Engineer: How does an antibody grip a surface where acidic side chains sit right beside exposed aromatic and aliphatic ones? That is the problem at this site on a DUF3846 domain-containing protein from Actinomadura.

The target sequence is: MMDRKALVLTHTGQLSQLQLPDQGPGDVVGRAIREAIECAYFEVVRLTDAWDMWLDEEGLFSKPLNLYATALGYQYGRIYHPLRGAVLFATADAHGDTLGLTPDQAAALRAQLTGLEIFPPVSVAS

The starting Fv is: VH: EVQLVQSGAEVKKPGESLKISCKGSGYRLTSRGIHWVRQAPGQRLEWMGSISTFDGEPAYNQKFKDRFVFSLDTSVSTAYLQISSLKAEDTAVYYCARSELLAFDYWGQGTTVTVSS VL: DIQMTQSPSSVSASVGDRVTITCSASQGIESALNWYQQKPGKAPKLLIYHASYLQSGVPSRFSGSGSGTDFTLTISSLQPEDFATYYCQYLRRTSGTFGGGTKLEIK

Analyst: It has to cover the nonpolar patches without stranding the charges between them. Every structure and binding effect here is computed, not measured. Numbering runs sequentially along each chain, without an antibody numbering scheme.

Engineer: With the starting design as the current lead, what does light L33V/R92S do?

Analyst: It is predicted to bind much more weakly. Neither leucine nor valine at light 33, in CDR-L1, holds a steady target contact. In CDR-L3, Ser92 still lies against target Phe61, as Arg92 does. Light Glu30 gains contact with that ring, but light His50 loses it, heavy Leu101 leaves target Leu60, and heavy Ser31 loses its packing against target Val44. The interface seems to shift, and either substitution could be responsible.

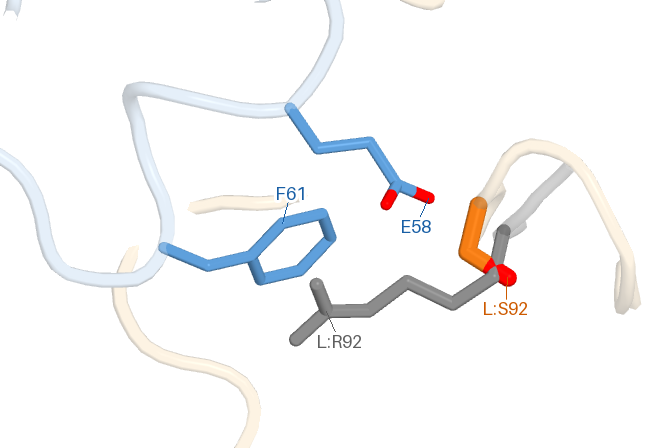
Light R92S beside target Glu58 and Phe61, with the old side chain gray, the new one orange and target residues blue. Only one of the repeated predictions is pictured each time, with dashes for its possible hydrogen bonds; a bond that most other predictions lack is treated as absent in the text.

Engineer: What about heavy D55Y with light R93N?

Analyst: That candidate falls far behind in the prediction, with no reliable binding pose. In the lead, heavy Asp55 in CDR-H2 sits near the like-charged target Asp27, while light Arg93 in CDR-L3 rests on target Tyr41 and forms a salt bridge with target Glu57. Losing that bridge may outweigh any relief from repulsion, or tyrosine may be too bulky.

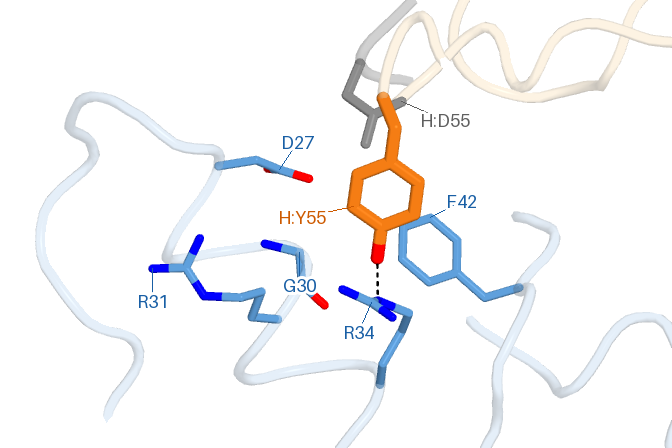
Heavy D55Y with target Asp27, Gly30, Arg34 and Phe42.

Engineer: How does heavy R28N/F54V with light R92L fare?

Analyst: It underperforms badly in silico, and its placement is uncertain. The lead's heavy Arg28, in CDR-H1, pairs with target Asp52, despite lying near target Arg46. Heavy Phe54, in CDR-H2, covers target Asp27, Gly30, Phe42 and Trp54, and light Arg92 meets target Phe61. Two charges and a ring disappear together, so the blame cannot be assigned.

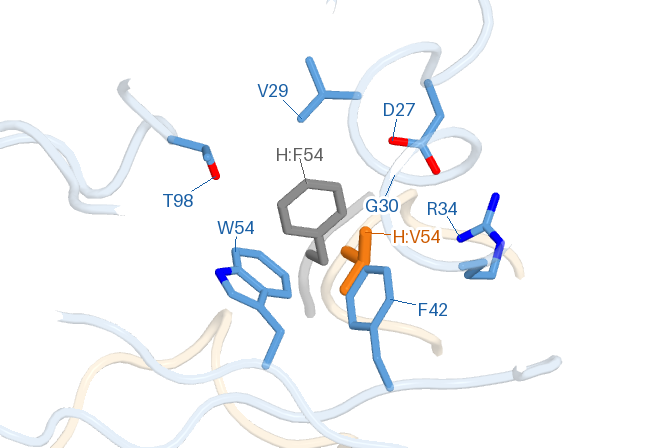
Heavy F54V, laid onto the lead's pose, with target Asp27, Gly30, Phe42 and Trp54.

Engineer: And heavy S99E/L102H with light E30Q?

Analyst: This is a far poorer predicted binder, with no dependable pose. In the lead's CDR-H3, Ser99 grazes target Glu43 and Glu57, so a glutamate there could be repelled. Heavy Leu102 nestles against target Glu57, Glu58 and Phe61, packing that histidine may disturb. Light Glu30 only brushes target Phe61 to begin with.

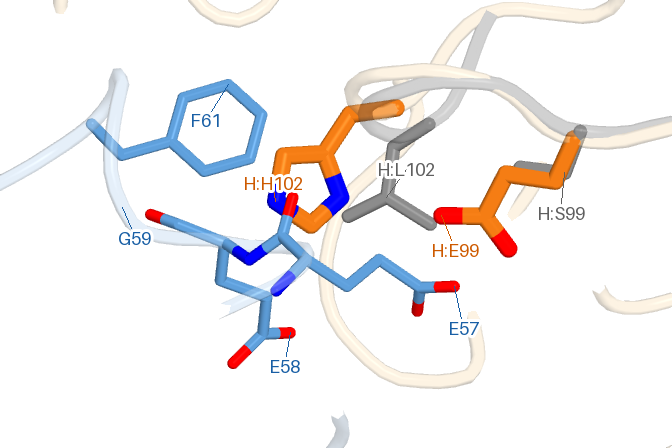
Heavy L102H and S99E, laid onto the lead's pose, with target Glu57, Glu58 and Phe61.

Engineer: What happens with heavy R32L/S99R?

Analyst: The modelled interface deteriorates sharply, and no convincing pose emerges. The lead's heavy Arg32, in CDR-H1, forms a salt bridge with target Glu43 and a hydrogen bond to the target Val44 backbone. Leucine's side chain can make neither. Arginine at heavy 99 suits the nearby acids in charge but may not fit where serine does. This pair doesn't separate those explanations.

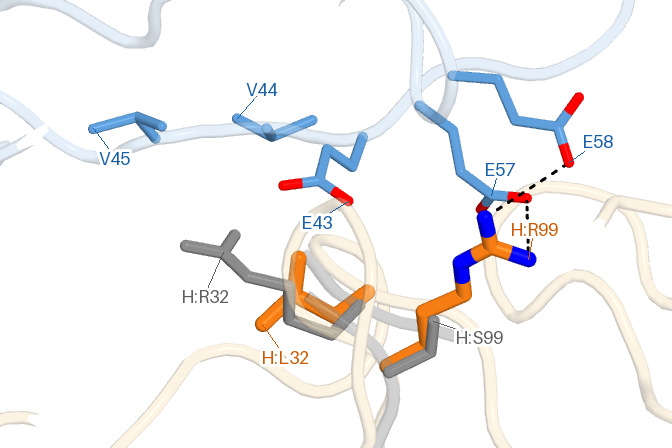
Heavy R32L and S99R with target Glu43, Val44 and Glu57.

Engineer: What does light R92G do alone?

Analyst: Predicted binding is much weaker, and the complex has no trustworthy pose. Glycine removes the side chain that lies against target Phe61 and makes the loop more flexible. Either effect could matter, but this substitution is enough by itself to cause the loss.

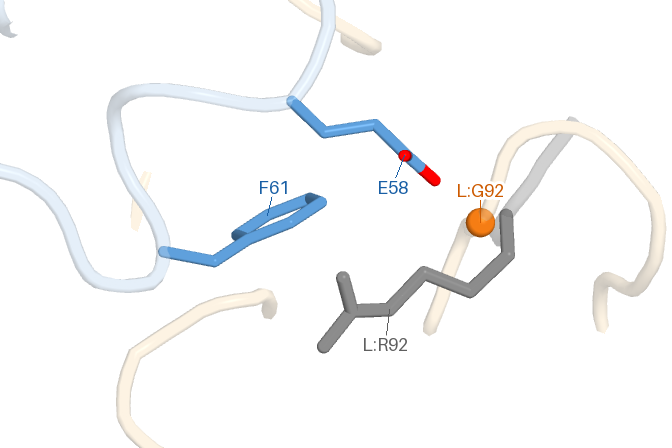
Light R92G with target Glu58 and Phe61.

Engineer: And heavy L102H alone?

Analyst: It comes out far behind in the prediction, again without a settled pose. Leucine's branched hydrocarbon apparently suits target Phe61 and the neighboring glutamate stems better than a flat, polar ring does. This could account for the earlier result with heavy S99E and light E30Q, leaving their effects unknown.

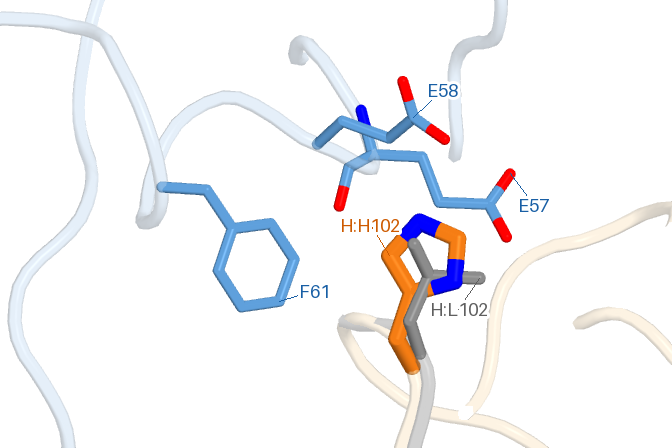
Heavy L102H with target Glu57, Glu58 and Phe61.

Engineer: What about heavy F54V by itself?

Analyst: It underperforms by a wide margin in silico. Valine keeps target Phe42 but loses target Asp27, Gly30 and Trp54. The patch seems to need the reach and broad face of a ring.

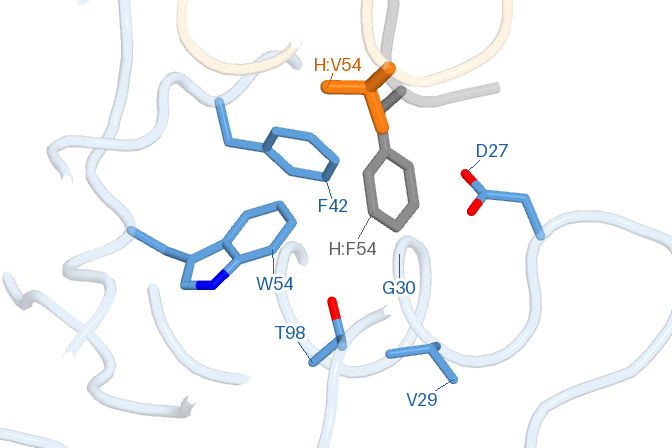
Heavy F54V with target Asp27, Gly30, Phe42 and Trp54.

Engineer: How does heavy L101S, in CDR-H3, compare?

Analyst: It is predicted to bind more tightly and becomes the current lead. Leucine lies against target Glu43, Glu57, Leu60 and His81. Serine gives up that packing, keeps the backbone hydrogen bond to target Glu43, and adds hydrogen bonds to target Glu43 and His81. Light Tyr49 now also hydrogen-bonds to that histidine, and light Tyr53 settles against it. Heavy Arg32 loses its packing and salt bridge with target Glu43, yet a small hydroxyl seems to suit these polar neighbors enough to compensate.

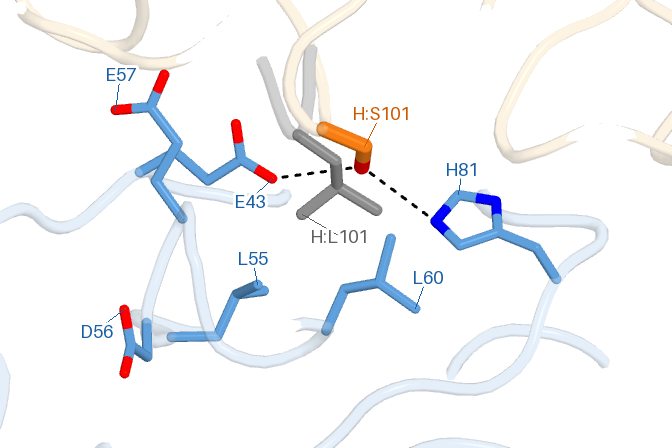
Heavy L101S with target Glu43, Glu57, Leu60 and His81.

Engineer: On that lead, what does heavy F54Y/D55T with light S31V do?

Analyst: The modelled interface improves, so all three are carried forward. Heavy Tyr54 keeps a ring against target Gly30, Phe42 and Trp54, though it loses target Asp27. Heavy Thr55 only skims target Asp27 and Arg34, removing the like-charge pairing with the aspartate. In CDR-L1, Val31 rests against target Leu60, which serine hardly reaches. Less repulsion and more nonpolar contact are both plausible causes, but neither is isolated.

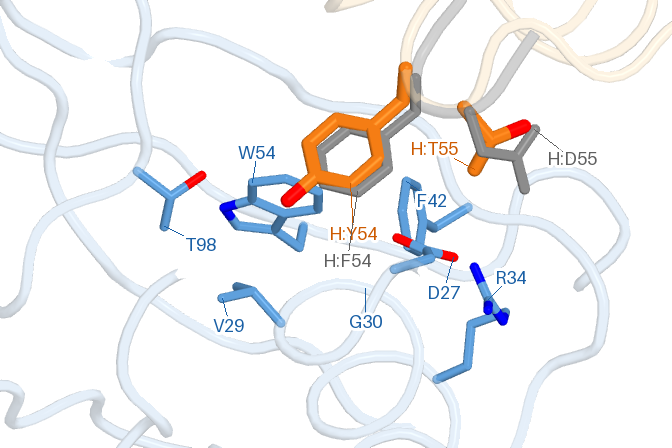
Heavy F54Y and D55T with target Asp27, Gly30, Phe42 and Trp54.

Engineer: What comes of heavy R32L/E100F?

Analyst: This candidate outperforms the current lead in silico and replaces it. Heavy Glu100, in CDR-H3, makes only glancing contact with target Glu43 and Arg78, whereas phenylalanine spreads across target Glu43, Val45, Ile79 and His81. Heavy Leu32 trades arginine's hydrogen bond to the target Val44 backbone for packing against target Glu43. R32L also appears in the poorly scoring pair with heavy S99R, but here its partner differs and the arginine's salt bridge is already gone, so context probably matters.

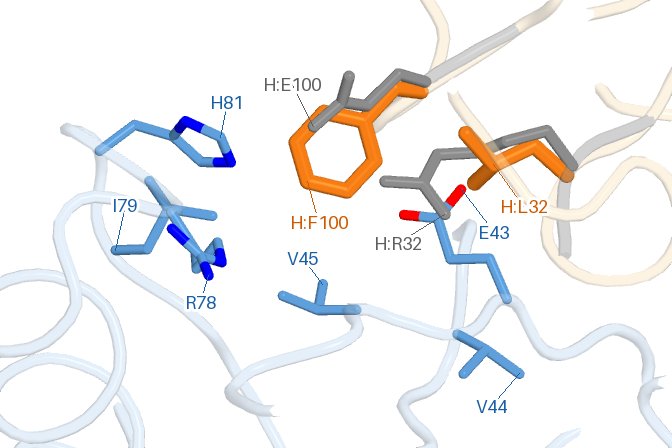
Heavy E100F and R32L with target Glu43, Val45, Ile79 and His81.

Engineer: What if heavy L32R/Y54F restores two starting residues, alongside light Y90W?

Analyst: That is a poorer predicted binder, so the lead stays. Heavy Arg32 recovers its hydrogen bond to the target Val44 backbone but lacks leucine's contact with target Glu43. Heavy Phe54 keeps target Phe42 and Trp54 and adds target Gly30, which the lead's tyrosine no longer covers. In CDR-L3, Trp90 scarcely meets target Phe61, where tyrosine lies snugly. The lost packing may explain the decline, though the reversions aren't tested separately.

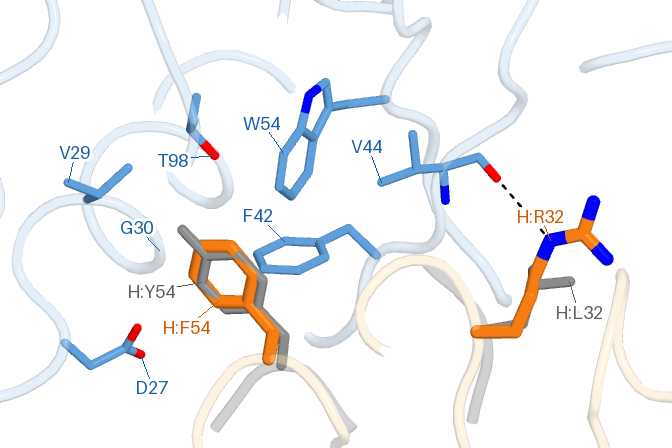
Heavy Y54F and L32R with target Gly30, Phe42, Val44 and Trp54.

Engineer: And heavy S31T/L32F, in CDR-H1?

Analyst: It comes out behind in the prediction. Heavy Thr31 preserves serine's backbone-to-backbone hydrogen bond with target Val44 and adds packing there. Heavy Phe32 also lies against that valine, instead of leucine's partner, target Glu43. The extra bulk may crowd the loop, but the contacts give no clear cause.

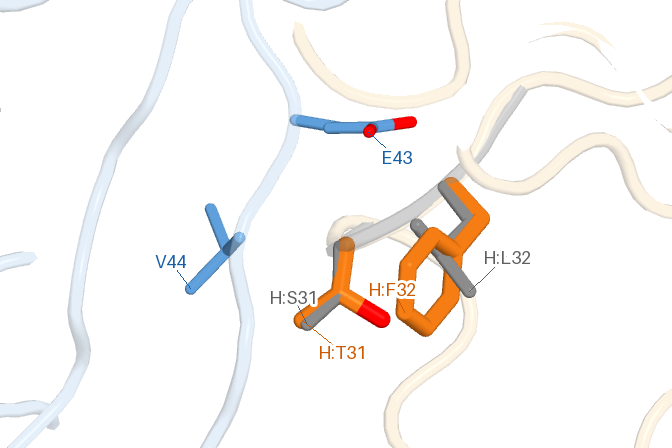
Heavy S31T and L32F with target Glu43 and Val44.

Engineer: What does light A32V/R92Y do?

Analyst: It is predicted to bind more weakly. In CDR-L1, Val32 keeps alanine's contact with target Phe61 and adds target Leu60. Light Tyr92 still touches target Glu58 and Phe61, but cannot make the salt bridge that Arg92 has with Glu58 in this lead. Light Arg93 switches its bridge from target Glu57 to Glu58 and loses its backbone hydrogen bond there, while heavy Leu102 leaves target Glu58. Poorer charge pairing may outweigh the added packing.

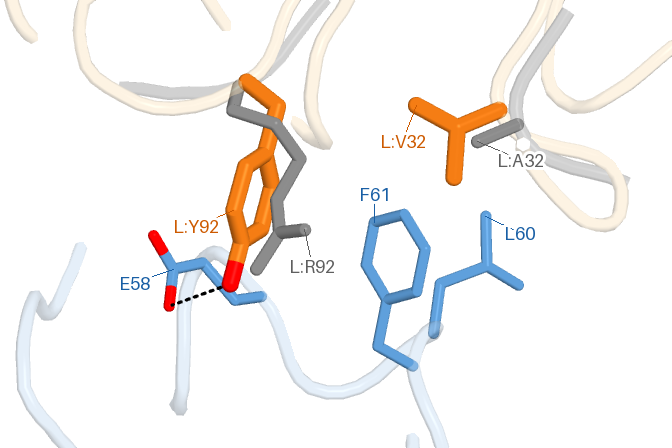
Light R92Y and A32V with target Glu58, Leu60 and Phe61.

Engineer: Which design is best overall?

Analyst: The one carrying heavy R32L/F54Y/D55T/E100F/L101S and light S31V. It is a far better predicted binder than the start, with a confidently modelled interface.

Its sequence is: VH: EVQLVQSGAEVKKPGESLKISCKGSGYRLTSLGIHWVRQAPGQRLEWMGSISTYTGEPAYNQKFKDRFVFSLDTSVSTAYLQISSLKAEDTAVYYCARSFSLAFDYWGQGTTVTVSS VL: DIQMTQSPSSVSASVGDRVTITCSASQGIEVALNWYQQKPGKAPKLLIYHASYLQSGVPSRFSGSGSGTDFTLTISSLQPEDFATYYCQYLRRTSGTFGGGTKLEIK

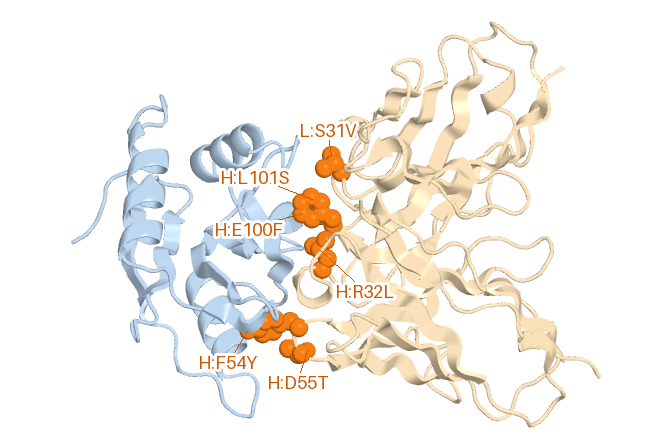
The final complex, with the target pale blue, the binder pale orange and side chains that differ from the start as orange spheres.

Engineer: So what does this target want from a binder?

Analyst: The predictions favor an aromatic ring at heavy 54 against target Phe42 and Trp54, a small hydroxyl at heavy 101 beside target Glu43 and His81, and leucine at heavy 102 with arginine at light 92 around target Phe61. Single substitutions support each of those.

With less certainty, they favor phenylalanine at heavy 100 over target Val45 and Ile79, leucine at heavy 32 alongside it, neutral threonine at heavy 55, and valine at light 31 against target Leu60. The best model also keeps heavy Ser31's backbone bond to target Val44, light Tyr49 and Tyr53 on target His81, and salt bridges from heavy Arg28, light Arg92 and light Arg93 to target Asp52, Glu58 and Glu57, respectively.

They disfavor valine at heavy 54, histidine at heavy 102 and glycine at light 92. More tentatively, they argue against acids facing the target's acids, and against added bulk that costs an existing salt bridge.